Side-chain changes in an antibody Fv designed against a Rieske domain

The target is a Rieske domain-containing protein from Gammaproteobacteria, and the starting design is an antibody Fv modelled against its loops and neighboring strands. Every structure and effect described here is computed, and none comes from a binding experiment.

Target sequence: MNEWINVIAVSALPEGERHLTMAKGHPILIFNLEGNFYAIEDCCTHQGLPLSDGELQGNEITCPFHGAKFNIITGEVTEPPAFENLITFETRVIEGMLQILI

Starting design: VH: QVQLVESGGGVVQPGRSLRLSCASSGFTFSDHDMHWVRQPPGKGLEWVAFIISNGSKKYYSDSVKGRFTISRDNSKNTVYLQMNSLRAEDTALYYCARRMEGGRYGNDMDYWGQGTLVTVSS VL: EIVLTQSPSSLSASVQDRVTITCRASQVVYYPLAWFQQKPGKAPKLLIYATDKLQSGVPSRFRGSGSGTDFTLTISSLQPEDFATYYCQQIDPKSWTFGGGTKVDIK

Here is the predicted structure of the unmutated complex.
Amino acid sequence: MNEWINVIAVSALPEGERHLTMAKGHPILIFNLEGNFYAIEDCCTHQGLPLSDGELQGNEITCPFHGAKFNIITGEVTEPPAFENLITFETRVIEGMLQILI
Amino acid sequence: QVQLVESGGGVVQPGRSLRLSCASSGFTFSDHDMHWVRQPPGKGLEWVAFIISNGSKKYYSDSVKGRFTISRDNSKNTVYLQMNSLRAEDTALYYCARRMEGGRYGNDMDYWGQGTLVTVSS
Amino acid sequence: EIVLTQSPSSLSASVQDRVTITCRASQVVYYPLAWFQQKPGKAPKLLIYATDKLQSGVPSRFRGSGSGTDFTLTISSLQPEDFATYYCQQIDPKSWTFGGGTKVDIK
């Protein structure tokens, strides 16, 4: 059953920053990109290694291990060796608190 | 029948170099990232180095960074550890370990070799 | 850099005892944790991955749990083959950290 879970105050995640959290056993990586918040599972679909240290260029994160790339907004895989999309989570802001739906 | 066999250990003086090899069989070596992990006699495990399956990315613990180099030759199914400027604290049994294909979060070292002993003493 | 501190460093127990080993991270851990078993003269063996998932062939008496800074490995009914040293391990992006180990001896 999906529910809205508090993550972090919006003031603690400035534009261009990312935040790693854990919810329901999943590592979740959240980006503030131009004032919008996007949440992905922190697990590259190629080999399951973390994306948290990956370089972000525009909307595209590069896995720092094998170089697979993903759109952080849609979760769509954009470059091999991954071939499956990331899991994404809906976000919202309620009274200055960022929440994810998980 | 996954096998990993380390070799090249021995006794060396501080400041010298040594090269370890880990020969593999029973799996498609080129599909797997590889680790070196060491264990000083009577002590715990310490991760040393990591190399991705195609060899293009390498990561090291702070204790060996700048002195050790991990490499691999996929045509020989072998991973190497070049150890330069050896110190007494590098004395340990050195294991190679395979990262499980499709593993999660980088902590799935599912097969290990028997280790090769490196002793650094004057 | 994350430091994993295991407690106790050693313990003595009897066959059929319930054994609990803890692993504490020096800061909040956002990645799942692994546990390894090592018998004298042998290489470590993967026991638990993803904090609470049993590796293939591992008996169900082993159970992993925890989150944040505190993780546990529980052996519900200790068997003679379980006398070994146990290590926790966690990725800290681009590095791998082991705990100091917990030796489980026969009483």
């Amino acid at each position: 059953m999906n529910e809205w879970i508090n993550v972090i105050a919006v003031s603690a995640l400035p534009e261009g920053e990312r935040h790693l959290t854990m919810a329901k056993g999943h590592p979740i990586l959240i980006f503030n990109l131009e004032g919008n918040f996007y949440a992905i599972e922190d697990c590259c679909t190629h080999q399951g290694l973390p994306l948290s240290d990956g370089e972000l260029q525009g909307n595209e994160i590069t896995c720092p291990f094998h170089g697979a790339k993903f759109n952080i907004i849609t979760g769509e895989v954009t470059e091999p060796p991954a071939f499956e999309n990331l899991i994404t989570f809906e976000t919202r802001v309620i009274e200055g608190m960022l929440q994810i739906l998980i | 029948q996954v096998q990993l066999v380390e070799s090249g250990g021995g006794v060396v003086q501080p400041g010298r170099s040594l090269r370890l090899s880990c020969a593999s069989s029973g799996f498609t070596f080129s599909d797997h990232d590889m680790h070196w992990v060491r264990q000083p006699p009577g002590k715990g495990l310490e991760w040393v180095a990591f190399i991705i399956s195609n060899g293009s990315k390498k990561y090291y613990s702070d204790s060996v960074k700048g002195r050790f180099t991990i490499s691999r030759d996929n045509s020989k199914n072998t991973v190497y550890l070049q150890m330069n400027s050896l110190r007494a604290e590098d004395t340990a049994l050195y294991y190679c370990a395979r990262r499980m294909e499709g593993g999660r979060y980088g902590n799935d070292m599912d097969y290990w070799g028997q280790g090769t002993l490196v002793t650094v003493s004057s | 850099e994350i430091v994993l501190t295991q407690s106790p460093s050693s313990l003595s127990a009897s066959v059929q005892d319930r054994v609990t080993i803890t692993c504490r991270a020096s800061q909040v851990v956002y990645y799942p944790l692994a546990w390894f078993q090592q018998k004298p003269g042998k290489a470590p063996k993967l026991l638990i991955y993803a904090t609470d998932k049993l590796q293939s062939g591992v008996p169900s008496r082993f159970r992993g749990s925890g989150s944040g800074t505190d993780f546990t490995l529980t052996i519900s009914s200790l068997q003679p083959e379980d006398f070994a040293t146990y290590y926790c391990q966690q990725i800290d992006p681009k590095s791998w950290t082991f705990g100091g180990g917990t030796k489980v001896d026969i009483k």

Residues are numbered sequentially along each chain, not by an antibody convention. In the starting model, heavy-chain D33 hydrogen-bonds to target H66, while heavy-chain F50, I52 and Y59 and light-chain W96 gather around target F65. In CDR-H3, heavy-chain R99 and G102 hydrogen-bond to target Q47, heavy-chain R104 forms a salt bridge with target E41, and heavy-chain Y105 lies against target P27 and C43. Light-chain Y30 and Y31 cover a patch that includes target L20, T21, P27 and P50.

Each trial is made from, and compared with, the baseline, meaning the best design so far.

Trial 1. Heavy-chain Y59H, G103L and Y105R, together with light-chain Y31W, are predicted to weaken binding greatly. The variant cannot be placed reliably on the target. The changes replace the tyrosines that meet target F65, P27 and C43, including the light-chain one that hydrogen-bonds to target D42 and S52, and they add bulk near target Q47 and G48. Their individual effects cannot be separated. The baseline stands.

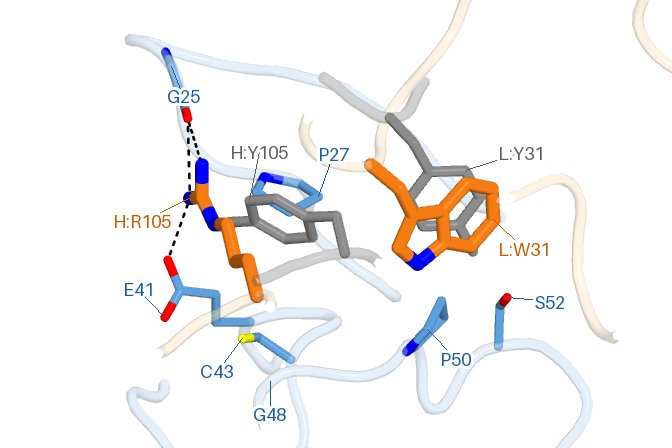
Light-chain Y31W and heavy-chain Y105R near target P27, E41, C43 and P50, with old side chains gray, new ones orange and target residues blue. Only one of the repeated predictions is pictured each time, with dashes for its possible hydrogen bonds; a bond that most other predictions lack is treated as absent in the text.

Trial 2. The combination of heavy-chain R99E and G102D with light-chain Y30F and I91Y is disfavored by the calculation. Its position on the target is uncertain. In the baseline, both heavy-chain residues hydrogen-bond to target Q47, light-chain Y30 rests on target L20 and T21, and light-chain I91 rests on target P50. New negative charges may suit this acidic target poorly, although the light-chain changes could equally be responsible. None is kept.

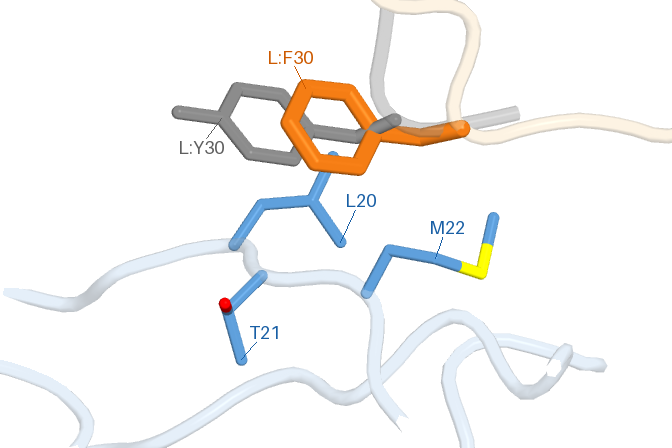
Light-chain Y30F beside target L20, T21 and M22.

Trial 3. With heavy-chain F50R and G103S, binding is predicted to weaken. No dependable arrangement emerges. Heavy-chain F50 in CDR-H2 lies against target F65, and a charged arginine is plausibly a poor partner for that ring. The serine, replacing a glycine that only grazes target Q47 and G48, is not tested separately. Both are dropped.

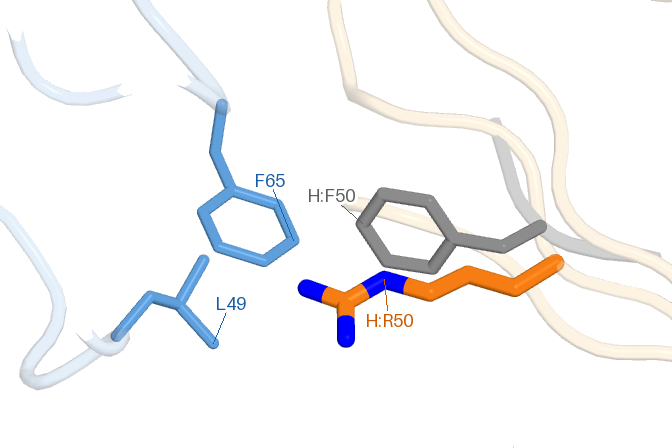
Heavy-chain F50R near target L49 and F65.

Trial 4. Heavy-chain G106A leaves predicted binding about the same. The CDR-H3 glycine brushes target G48 and L49, whereas the alanine brushes target Q47. Elsewhere, the hydrogen bonds from heavy-chain Y59 to the target P64 backbone and from heavy-chain G102 to target Q47 disappear, as does the contact of heavy-chain I52 with target F65. The methyl group seems tolerated, but the baseline is unchanged.

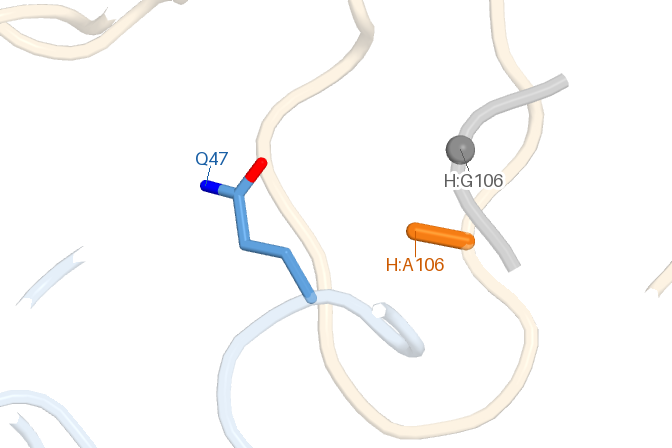
Heavy-chain G106A near target Q47, with the old binder laid onto the new pose.

Trial 5. Heavy-chain G103A and G106A, combined with light-chain Y31F and P93S, are predicted to strengthen binding. Heavy-chain A106 now makes a backbone hydrogen bond with target G48, while heavy-chain A103 remains peripheral. Lacking a hydroxyl, light-chain F31 gives up the bonds to target D42 and S52 and settles against the nonpolar target P27, L49 and P50. In CDR-L3, light-chain S93 hydrogen-bonds to target D53, which the proline hardly reached. Heavy-chain G106A was neutral alone, so the gain probably involves the other changes. All four enter the baseline.

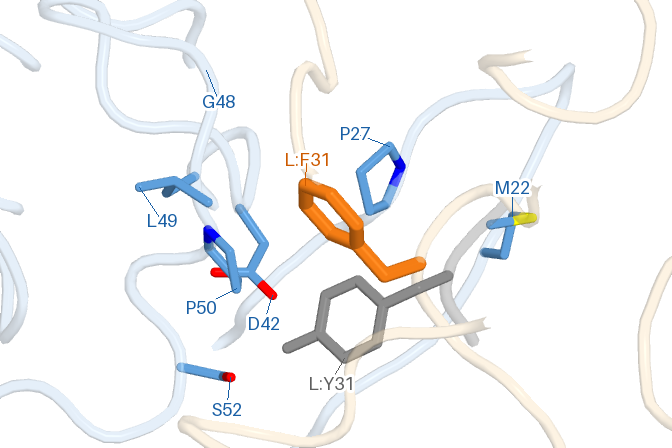
Light-chain Y31F among target P27, D42, L49, P50 and S52.

Trial 6. The calculation strongly disfavors heavy-chain Y105S. In the baseline, this CDR-H3 tyrosine lies across target P27, E41 and C43 and hydrogen-bonds to E41. With serine, the model finds no convincing complex. Serine retains a hydroxyl but lacks the ring's surface and reach, which suggests that a hydroxyl alone is insufficient. The tyrosine stays.

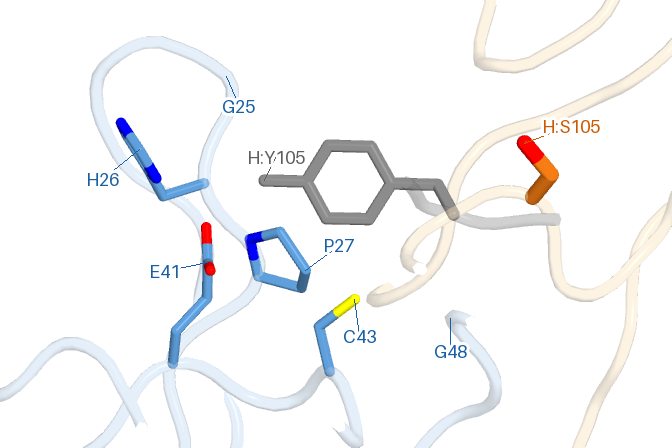
Heavy-chain Y105S near target P27, E41 and C43, with the variant laid onto the earlier design's pose.

Trial 7. Heavy-chain D33N is predicted to weaken binding sharply. The CDR-H1 aspartate presses against target H66 and hydrogen-bonds to it, whereas the asparagine variant has no well-defined placement. The two side chains are nearly the same size, so the likely cause is the loss of the carboxylate, a stronger acceptor for the histidine than a neutral amide. The aspartate is retained.

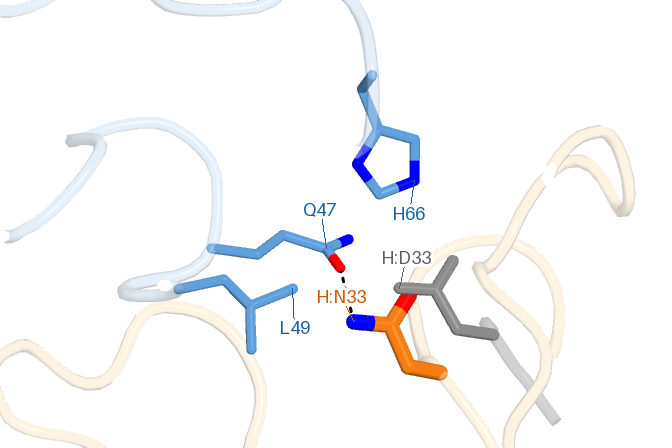
Heavy-chain D33N near target Q47, L49 and H66.

Trial 8. Heavy-chain A106G with light-chain P32F is heavily disfavored by the calculation. The baseline alanine bonds through its backbone to target G48, and the CDR-L1 proline contacts target M22 and P27. The variant cannot be positioned with confidence. Either a more flexible CDR-H3 or the larger, wholly nonpolar ring might contribute, and neither change is adopted.

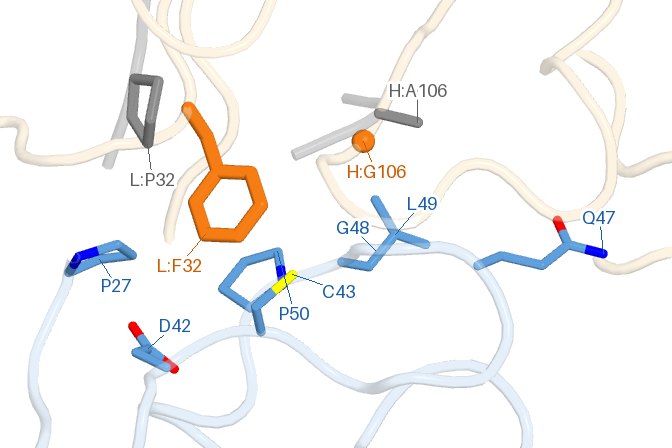
Light-chain P32F and heavy-chain A106G near target P27, C43, Q47 and G48.

Trial 9. For heavy-chain D33Y and G102N, predicted binding is much weaker. The original residues hydrogen-bond to target H66 and Q47, respectively, and the variant yields no trustworthy pose. Losing the carboxylate may be explanation enough, as in trial 7, though the asparagine could add to the damage. The baseline holds.

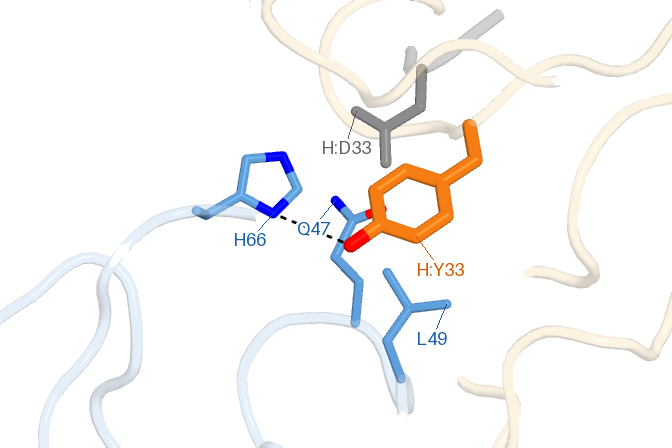
Heavy-chain D33Y near target Q47, L49 and H66.

Trial 10. Heavy-chain S53Y and light-chain K94Y are disfavored by the calculation. The heavy-chain tyrosine leans on target H66, which the serine scarcely met. The light-chain tyrosine preserves the lysine's contacts with target D53, P64 and F65 and adds a hydrogen bond to the D53 backbone. However, heavy-chain A106 loses its bond to target G48, and light-chain P32 leaves target P27. The rings may shift the binder, and a positive charge near target D53 is also lost. Neither is kept.

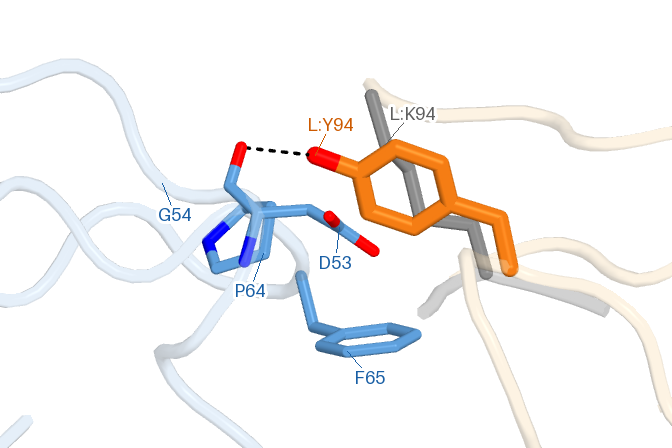
Light-chain K94Y beside target D53, P64 and F65.

Trial 11. Heavy-chain R99L together with light-chain L33H is favored by the calculation. The leucine keeps the arginine's contact with target L49 but cannot reproduce its hydrogen bonds to target Q47. The bonds made by heavy-chain G102 and A106 also vanish, and light-chain residue 33 has no persistent target contact before or after. The contacts therefore do not explain the gain, although leucine may be easier to bury than a charged group. Both changes are carried forward.

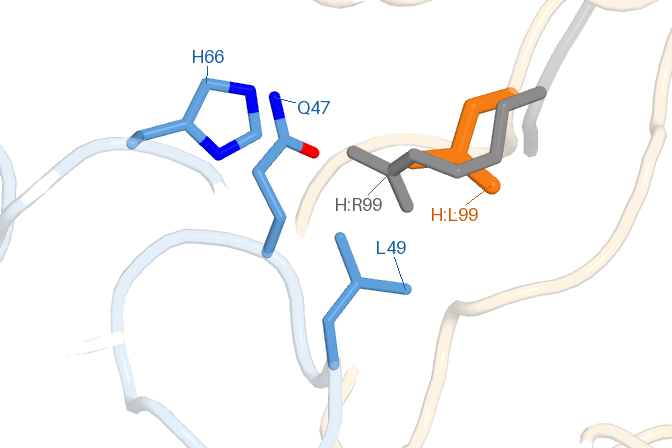
Heavy-chain R99L near target Q47, L49 and H66.

Trial 12. Heavy-chain D33N, K57M and M100L, with light-chain I91Y, are predicted to weaken binding severely. The binding geometry is left unresolved. Heavy-chain D33N was damaging alone and may account for this. The other changes remove a lysine that hydrogen-bonds to the target P64 backbone, alter a methionine skirting target Q47, and enlarge the residue against target P50. All are discarded.

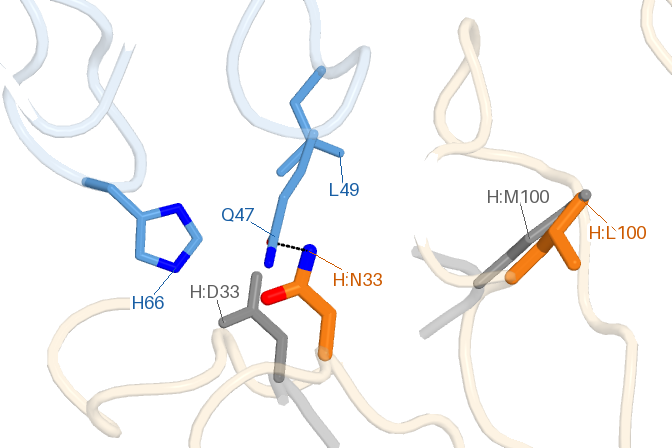
Heavy-chain D33N and M100L near target Q47, L49 and H66.

Trial 13. Light-chain P32Y is predicted to strengthen binding greatly. Where the proline met target M22 and P27, the tyrosine lies on target P27 and C43 and hydrogen-bonds to target E41. CDR-H3 also adjusts: heavy-chain L99 moves from target L49 to Q47, and the backbones of heavy-chain M100 and A103 bond to target Q47 and H46, respectively. Heavy-chain I52 and Y59 lose their respective links to target F65 and P64. A ring tipped with a hydroxyl appears to suit this nonpolar patch bordered by an acid. Phenylalanine could not make the E41 bond, but trial 8 involved another change and an earlier baseline, so it does not isolate the hydroxyl's role. The tyrosine joins the baseline.

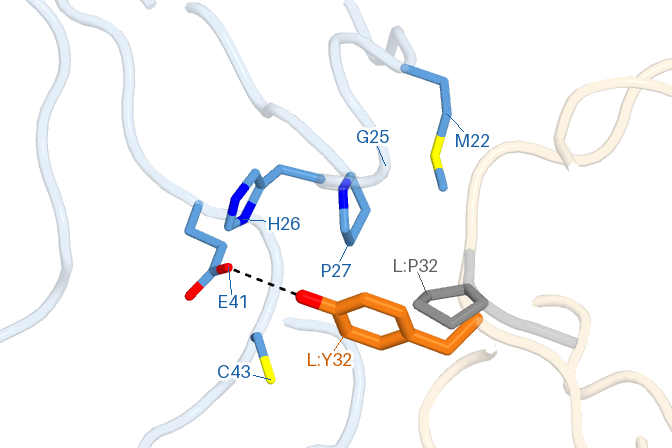
Light-chain P32Y beside target M22, P27, E41 and C43.

Trial 14. The pairing of heavy-chain S53Y and light-chain Y30K is strongly disfavored by the calculation. The new tyrosine again reaches target H66. The lysine touches target L20 but loses T21, and heavy-chain R104 loses its backbone bond to target G48. A flexible, charged side chain may cover that strand less well than a ring, but heavy-chain S53Y also appears in the disfavored trial 10, so the cause is ambiguous. The baseline remains.

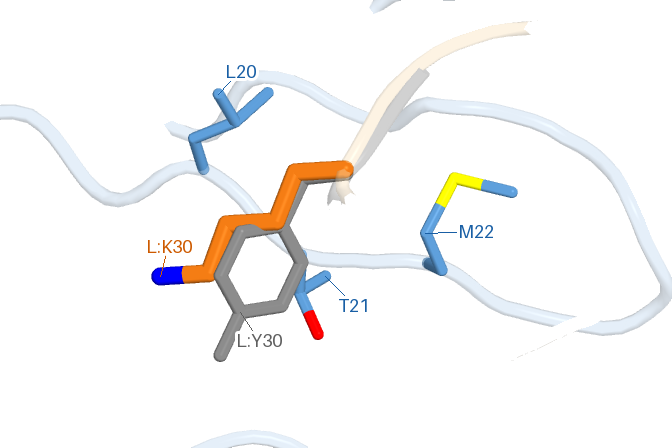
Light-chain Y30K beside target L20, T21 and M22.

Trial 15. Heavy-chain A103N and light-chain S93W bring a large predicted weakening of binding. The tryptophan keeps a hydrogen bond to target D53 and spreads over target P64 and F65. The asparagine, however, sits only loosely by the target T45–G48 loop, without the alanine's backbone bond to H46. Heavy-chain M100 and R104 also lose backbone bonds to that loop, and heavy-chain Y105 leaves target C43. Either larger side chain could be unseating CDR-H3, and neither is retained.

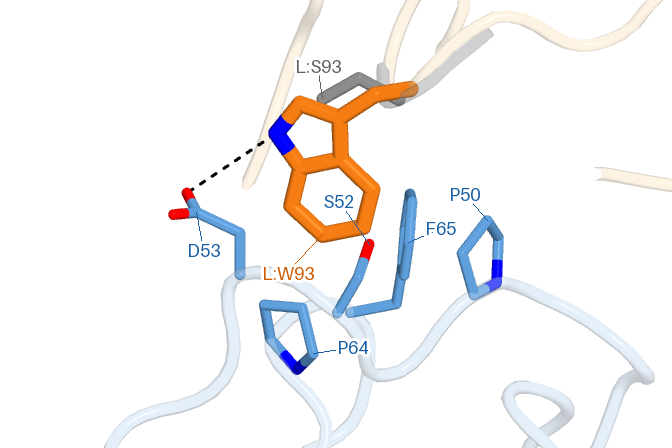
Light-chain S93W near target D53, P64 and F65.

The best design overall comes from trial 13. It carries heavy-chain R99L, G103A and G106A and light-chain Y31F, P32Y, L33H and P93S. Its interface is modelled with confidence, and it is predicted to bind far more strongly than the starting design.

Final design: VH: QVQLVESGGGVVQPGRSLRLSCASSGFTFSDHDMHWVRQPPGKGLEWVAFIISNGSKKYYSDSVKGRFTISRDNSKNTVYLQMNSLRAEDTALYYCARLMEGARYANDMDYWGQGTLVTVSS VL: EIVLTQSPSSLSASVQDRVTITCRASQVVYFYHAWFQQKPGKAPKLLIYATDKLQSGVPSRFRGSGSGTDFTLTISSLQPEDFATYYCQQIDSKSWTFGGGTKVDIK

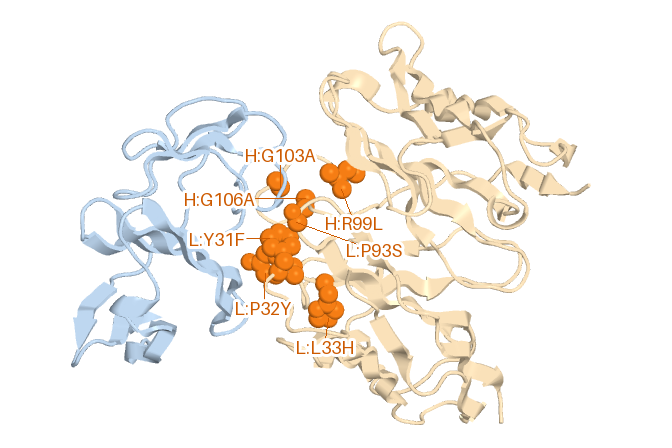
The whole final complex, with the target pale blue, the binder pale orange and side chains that differ from the start shown as orange spheres.

For this target, the predictions most clearly favor a carboxylate at heavy-chain 33 facing target H66, and tyrosines at heavy-chain 105 and light-chain 32 that lie against target C43 and hydrogen-bond to target E41. Each is supported by a single-change trial.

With less direct support, they favor aromatic residues at heavy-chain 50 and 59 against target F65, and at light-chain 30 and 31 over target L20, T21, P27, L49 and P50. Light-chain S93 and K94 supply a hydroxyl and a positive charge for target D53. The preferred CDR-H3 has leucine at heavy-chain 99 and alanines at 103 and 106, and its backbone bonds along the target T45–G48 loop while heavy-chain R104 pairs with target E84.

The predictions argue against neutralizing heavy-chain D33 or shrinking heavy-chain Y105. More tentatively, they discourage acidic or larger residues at heavy-chain 102 and 103, and new rings at heavy-chain 53 or light-chain 91, 93 and 94. Where such rings add local contacts, the variants also lose CDR-H3 backbone bonds to the target and are disfavored overall.